Interviewer: The target is a DUF4240 domain-containing protein from Streptomyces, with this sequence: MDVDRFWQLIETARASAATVGKPLDEVMVSLLAERPSQEILAYAARFDAVHDGLYRWDVWAAAYLMGGGCSDDSFIDFRAGVIALGREWYERTAADPDSLAGHPAVVAYRDEACSTRT

The starting minibinder is: MSEEEFKEKFKRIFEKLKKKLAGELSDEDKERLERLVKELIEEIDSGIVSPKKFIKLLGFLKDPESKRELARVYMEMMKRKRKRKRGRKFSYFQ

Co-folded model of the target and the binder:
Amino acid sequence: MDVDRFWQLIETARASAATVGKPLDEVMVSLLAERPSQEILAYAARFDAVHDGLYRWDVWAAAYLMGGGCSDDSFIDFRAGVIALGREWYERTAADPDSLAGHPAVVAYRDEACSTRT
Amino acid sequence: MSEEEFKEKFKRIFEKLKKKLAGELSDEDKERLERLVKELIEEIDSGIVSPKKFIKLLGFLKDPESKRELARVYMEMMKRKRKRKRGRKFSYFQ
């Protein structure tokens, strides 16, 4: 799948999820279920390539600092989460992983994590 | 629906899928599908659900009704998982 088409699908799903108030993964699965099998597999292959593009020590270090630790499974989920933030933030993170600390969702997560109440 | 009934629904859908595809896939693609299904079952048992692996499974389906059925099963599973999950966890921004 062309990289521009991949991000078009991600951005379409993100906009729809925001509009209807549904989780992005559910919106993506619904959207892809209406597509031909060849397109779904091409999406999955591009997702893997984009996900692998963040498999770097500097990205892992950013994930570690943000979460107070980072297992192999957590790093898989973190990288998927960066993709879910959309193309702009994915590209910013790939260029400079520390820039992710300024994303509103990351700022909100750290503010909650700083609370000592359980 | 009970957890056991929910798992049986998945097992039935996966067996139905294997039968539909048995004559259409290369031996390599059959092995790929079997590994993917096994991994998805293991994730369900562990309480971890991967949208990525579900999407790969959707890609093996050619029949539109089967794709919609699998998508509905995904939605049910995620609603049950969210209902049981109360704590906050930072792993990605979903």

Designer: Every structure and outcome here reflects how a computational model sees the interface, rather than a laboratory measurement.

Interviewer: What happens with Ile55→Thr + Arg88→Glu in the binder?

Designer: Predicted affinity is far lower. Ile55, in helix 3, sits against the target's Val29, Leu32 and Tyr43, while loop residue Arg88 only grazes its Glu112. Small, polar threonine probably suits that hydrophobic patch poorly, but the design cannot be placed reliably and neither change is isolated.

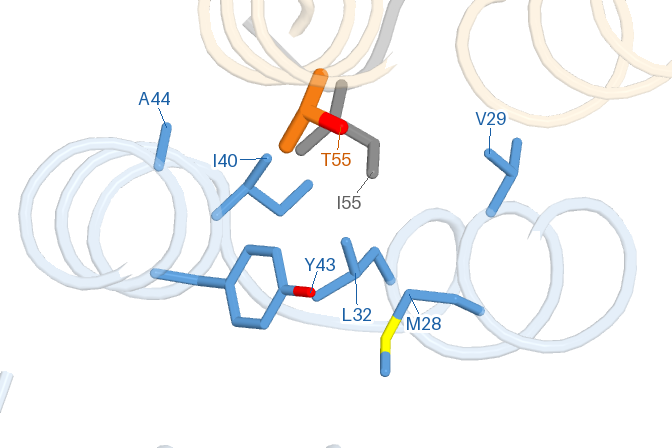
Ile55→Thr near target Val29, Leu32 and Tyr43, with the old side chain gray, the new one orange and target residues blue. The close-ups each come from a single predicted structure, whose polar contacts are dashed; the text follows the consensus of the predictions, so the two can differ.

Interviewer: Back on the starting design, what about Lys67→Tyr + Lys79→Val, both in helix 4?

Designer: The pair is predicted to diminish binding sharply, so it is dropped. Lys67 hydrogen-bonds to the backbone of target Arg35, whereas Lys79 has no lasting contact. Tyrosine may be unable to replace that bond, though the new arrangement is uncertain.

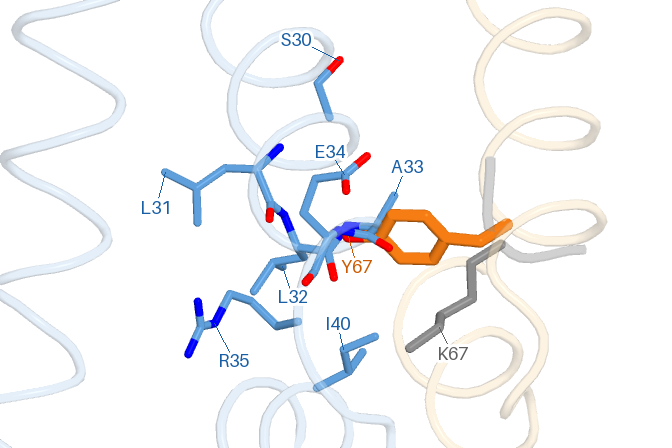
Lys67→Tyr, overlaid on the earlier pose, near target Ala33, Glu34 and Arg35.

Interviewer: And Lys67→Arg + Tyr92→Ser?

Designer: This is predicted to boost binding and becomes the best design so far. Arg67 hydrogen-bonds to the target backbone at Ala33 as well as Arg35, plausibly because its broad guanidinium group can span both. In the binder's tail loop, Ser92 gives up tyrosine's contacts with target Asp77 and Gly81, while Phe90 gains target Val82.

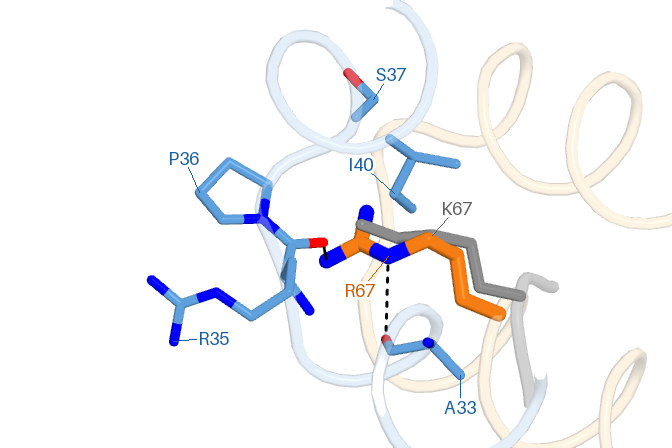
Lys67→Arg beside target Ala33, Arg35 and Pro36.

Interviewer: How does Gly59→Lys + Arg86→Met fare?

Designer: It is predicted to be very damaging and is discarded. Gly59, in helix 3, lies just within reach of target Ser37, Ile40 and Leu41, and loop residue Arg86 has no regular partner. Lysine might crowd the space beside glycine, but there is no dependable structure to confirm it.

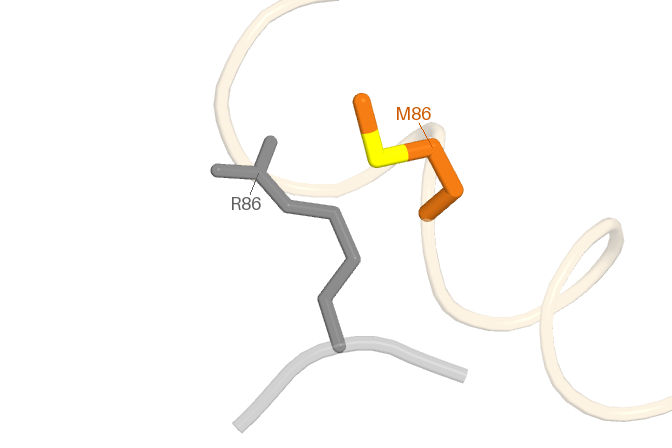
Arg86→Met, overlaid on the earlier pose, with no target residue close enough to draw.

Interviewer: What about Lys52→Ile + Arg82→Phe?

Designer: Predicted affinity is higher, and both changes carry forward. In helix 3, Ile52 loses lysine's salt bridge to target Asp48 but meets Tyr43, Ala44 and Phe47, a patch that seems to suit a branched hydrophobic side chain. Loop residue Phe82 loses arginine's bridge to target Glu26 and finds no replacement. Binder Arg86 gains bridges to target Asp73 and Asp77, so the benefit may have several sources.

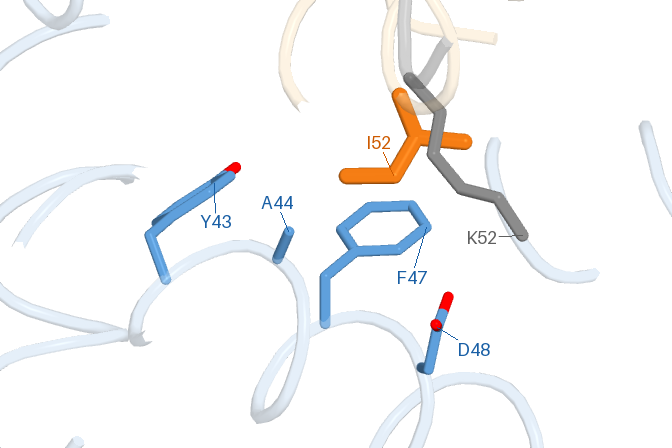
Lys52→Ile beside target Tyr43, Ala44, Phe47 and Asp48.

Interviewer: In the tail, what does Lys89→Trp + Ser92→Tyr do?

Designer: Predicted affinity is about the same, so neither is adopted. Lys89 rests against target Asp77; Trp89 instead reaches target Met66, Gly67, Phe78 and Tyr109, the last also touched by binder Tyr92. The binder shifts, and losses such as Arg86's bridge to target Asp77 may offset the new aromatic contacts.

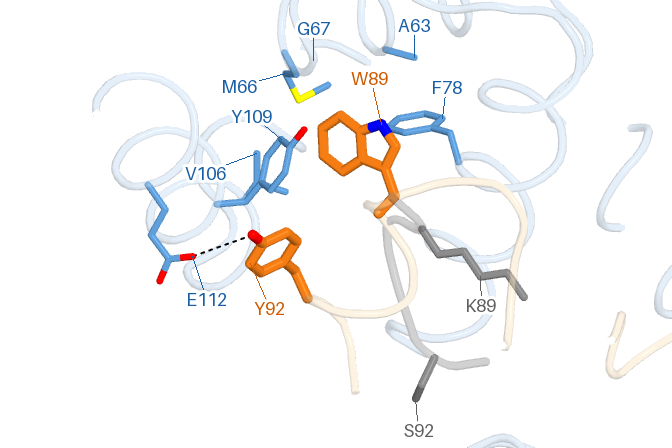
Lys89→Trp + Ser92→Tyr near target Met66, Phe78 and Tyr109.

Interviewer: And Phe90→Lys + Ser92→Tyr?

Designer: The predicted effect is neutral, and the best design so far stands. Lys90 leaves phenylalanine's site around target Phe78, Val106 and Tyr109 to hydrogen-bond with the backbone of Gly67 and Gly68. As the binder shifts, its Tyr92 and Phe93 both reach target Phe78, suggesting that neighboring rings can cover for the missing one.

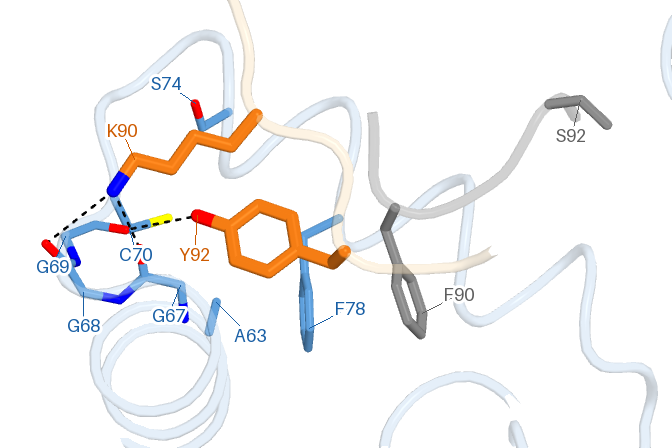
Phe90→Lys + Ser92→Tyr near target Gly67, Gly68 and Phe78, with the old binder overlaid on the new pose.

Interviewer: What comes of Pro64→Val + Lys89→Trp?

Designer: It is predicted to be advantageous and becomes the best design so far. Val64, in helix 4, touches target Glu34, where proline had no stable contact. The binder shifts, and Trp89 settles among target Ala63, Met66, Gly67, Cys70, Ser74, Phe78 and Tyr109, hydrogen-bonding to Ala63's backbone. A large ring with a hydrogen-bond donor seems well matched here. Still, the same tryptophan brings no net gain alongside Ser92→Tyr, so it cannot take sole credit.

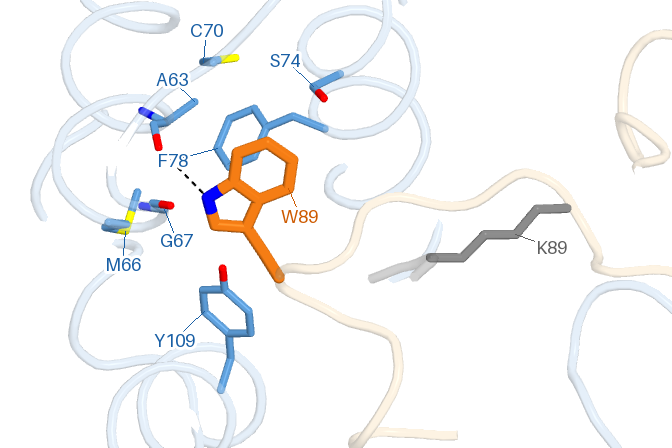
Lys89→Trp among target Ala63, Met66, Phe78 and Tyr109, with the old binder overlaid on the new pose.

Interviewer: How about Met78→Arg + Lys85→His?

Designer: The predicted effect is negative, so both are dropped. In helix 4, Arg78 keeps methionine's contact with target Glu26 and bridges to Asp25, but binder Arg84 loses its packing against target Pro23 and Asp25. The arginines may compete. In the loop, His85 replaces lysine's salt bridges to target Asp73 and Asp77 with a hydrogen bond to Asp77.

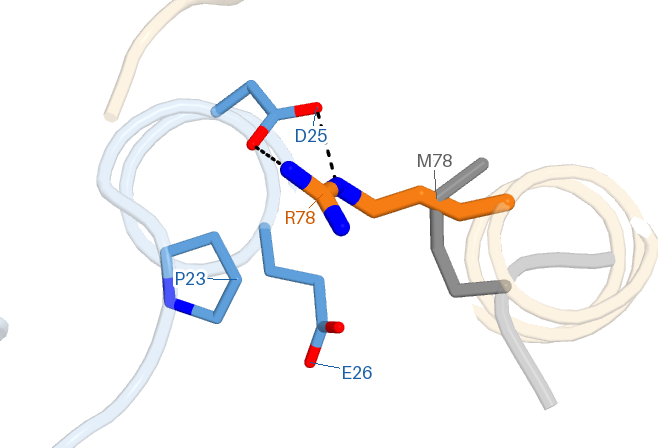
Met78→Arg beside target Pro23, Asp25 and Glu26.

Interviewer: And Ile52→Met + Met78→Asp?

Designer: Predicted affinity is much lower, and neither stays. Met52 retains target Phe47 and adds Tyr43 and Ala44. Asp78, however, puts a negative charge beside target Glu26, making repulsion the likelier cause. Binder Lys85 also loses its salt bridges.

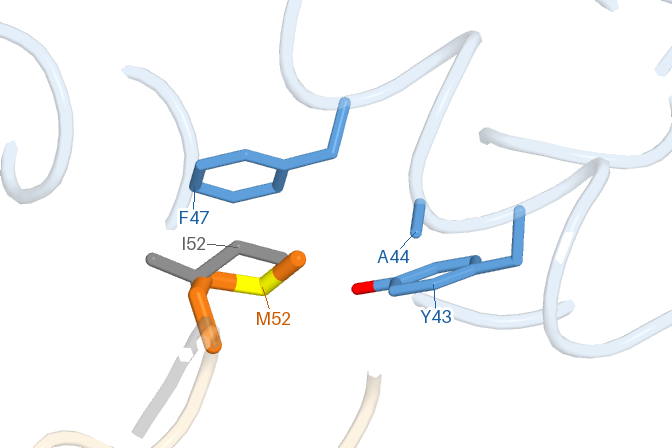
Ile52→Met beside target Tyr43, Ala44 and Phe47.

Interviewer: What does Arg67→Leu + Arg86→Ser give?

Designer: A strongly negative predicted effect, so it is set aside. No trustworthy placement emerges, but leucine's side chain cannot make Arg67's hydrogen bonds to the target backbone. That probably matters more than losing Arg86, which now only skims target Asp77.

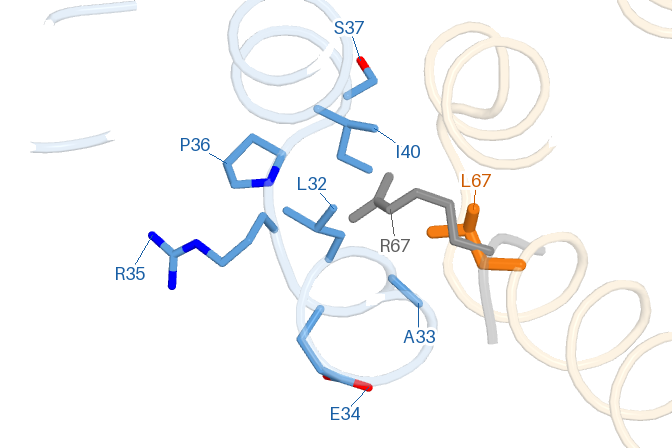
Arg67→Leu, overlaid on the earlier pose, near target Ala33, Arg35 and Pro36.

Interviewer: And Val64→Leu + Arg67→Met?

Designer: This is predicted to diminish binding and is not kept. Leu64 touches target Glu34 as valine does. Met67 still meets target Ala33 but loses Pro36 and the backbone hydrogen bonds, suggesting that length alone cannot replace arginine's polar tip.

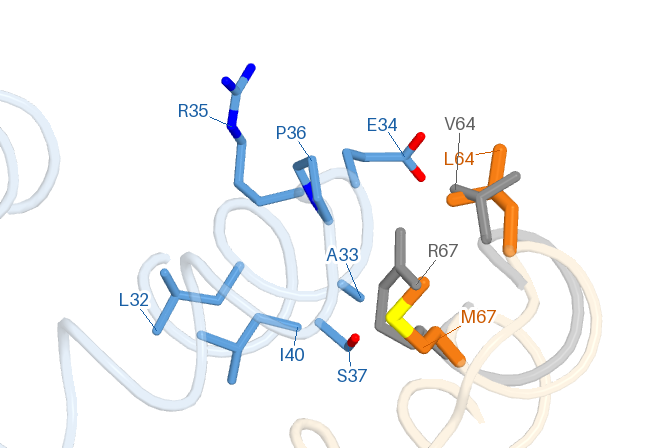
Val64→Leu + Arg67→Met near target Ala33, Glu34 and Arg35.

Interviewer: What about Arg67→Tyr + Arg88→Gln?

Designer: The pair is predicted to be severely damaging, so both arginines stay. In the best design so far, Arg88 hydrogen-bonds to target Ser74 and Tyr109 and the backbone of Gly67 and Gly69. Replacing it along with Arg67 may loosen both tail and helix, although the resulting geometry is unresolved.

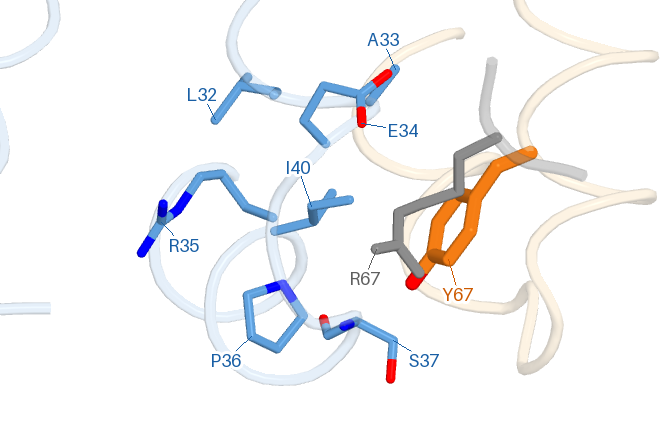
Arg67→Tyr near target Ala33, Arg35 and Pro36.

Interviewer: How does Val64→Lys + Lys85→His compare?

Designer: It is predicted to be tolerated, without a gain, and is not adopted. Lys64 makes only glancing contact with target Glu34. His85 stays against target Asp77 without lysine's salt bridges, but binder Arg86 bridges to target Asp73, perhaps compensating. This hints that His85 alone does not explain the earlier decline alongside Met78→Arg.

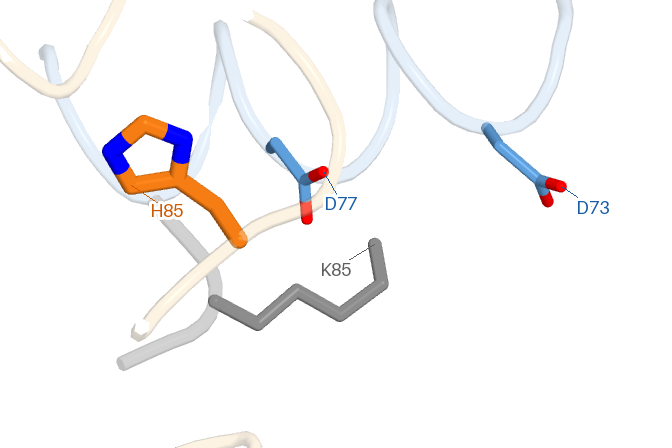
Lys85→His beside target Asp73 and Asp77.

Interviewer: And Leu58→Glu + Lys85→Met?

Designer: Predicted affinity is far lower, and both are rejected. Leu58, in helix 3, lies against target Ala33 and Ile40, where burying a charge would probably be costly. Methionine also cannot form Lys85's salt bridges. The modelled complex is too uncertain to separate these explanations.

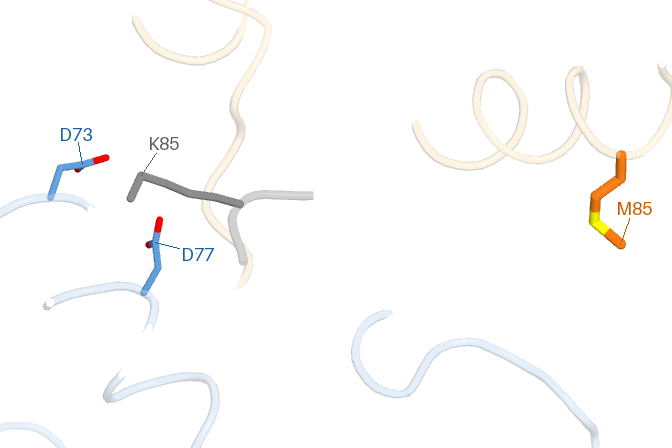
Lys85→Met, overlaid on the earlier pose, near target Asp73 and Asp77.

Interviewer: What happens with Ile55→Trp + Arg67→Asn?

Designer: It is predicted to diminish binding greatly, so neither is retained. Tryptophan may be too bulky for Ile55's place against target Val29, Leu32 and Tyr43, and asparagine too short for Arg67's backbone bonds. Without a convincing placement, both remain inferences.

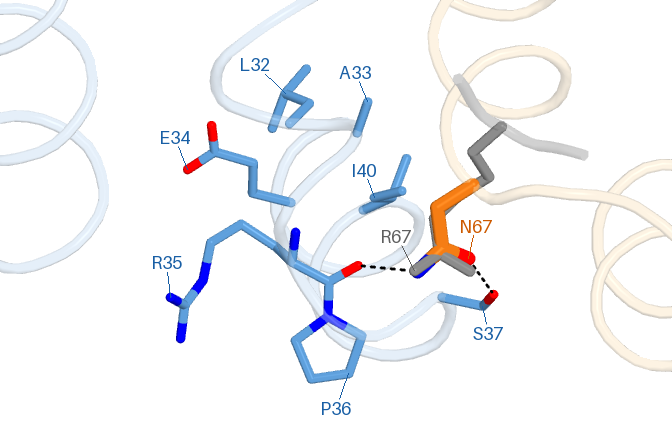
Arg67→Asn near target Ala33, Arg35 and Pro36.

Interviewer: What about Tyr74→Arg + Phe90→Leu?

Designer: The predicted effect is strongly negative, and the pair is dropped. Tyr74, in helix 4, hydrogen-bonds to target Asp25 and lies across Glu26 and Val29. Phe90 nestles among target Phe78, Gly81, Leu85, Leu100 and Val106. Removing both rings plausibly leaves these surfaces poorly covered, though where this binder would sit is unclear.

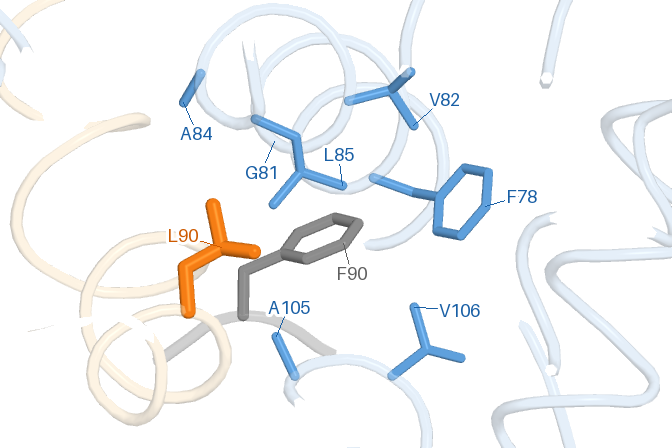
Phe90→Leu near target Phe78, Gly81, Leu85 and Val106.

Interviewer: And Leu58→Ile + Leu61→Ile?

Designer: Predicted affinity is lower, so the leucines stay. Ile58 only brushes target Ala33 and Ile40, against which leucine fits closely, and binder Phe54 loses target Val29. Loop position 61 hardly reaches target Ser37 either way. Branching nearer the backbone probably spoils the fit at 58.

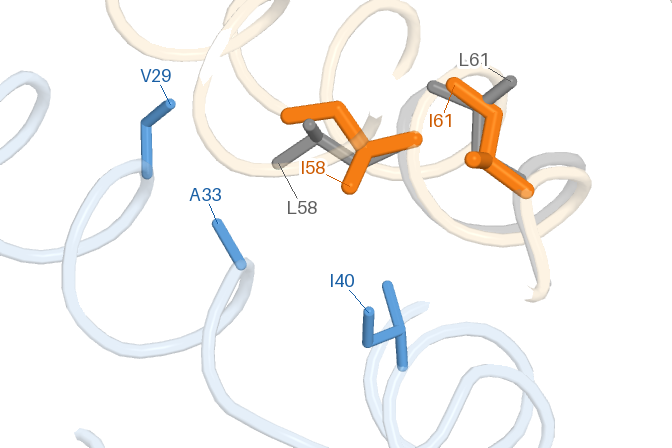
Leu58→Ile + Leu61→Ile near target Val29, Ala33 and Ile40.

Interviewer: Which design is best overall?

Designer: The one carrying Lys52→Ile + Pro64→Val + Lys67→Arg + Arg82→Phe + Lys89→Trp + Tyr92→Ser, with predicted affinity far higher than the start. Its sequence is: MSEEEFKEKFKRIFEKLKKKLAGELSDEDKERLERLVKELIEEIDSGIVSPIKFIKLLGFLKDVESRRELARVYMEMMKRKFKRKRGRWFSSFQ

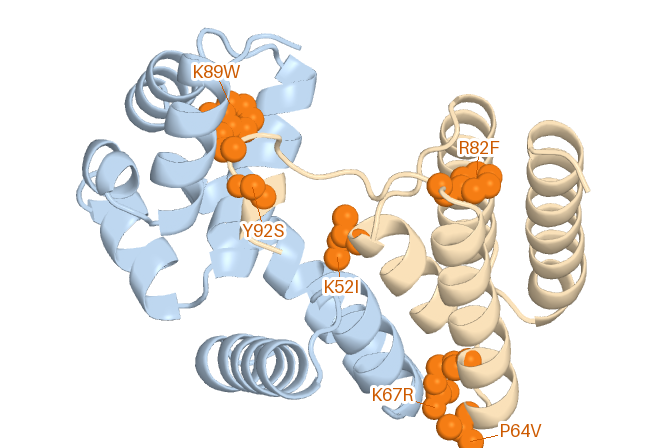
The whole final complex, with the target pale blue, the binder pale orange and side chains that differ from the start as orange spheres.

Interviewer: What does this target want from a binder?

Designer: The changes come in pairs, so individual preferences are inferred. On binder helix 3, the predictions favor closely fitting hydrophobic side chains: Ile52, Ile55 and Leu58, against target Val29, Leu32, Ala33, Ile40, Tyr43 and Phe47. On helix 4, they favor a long hydrogen-bond donor, Arg67, for the target backbone at Ala33 and Arg35, with Tyr74 and Met78 covering the region around target Asp25 and Glu26.

In the tail, they favor aromatic rings such as Trp89 and Phe90 around target Phe78, hydrogen bonds from Arg88, and positive charge near target Asp73 and Asp77. Neighboring tail residues seem able to trade some of these roles.

The predictions argue against a polar or oversized residue at binder position 55, charge or altered branching at 58, a long side chain at 59, an uncharged replacement at 67, and charge at 78, especially an acid facing the target's Glu26.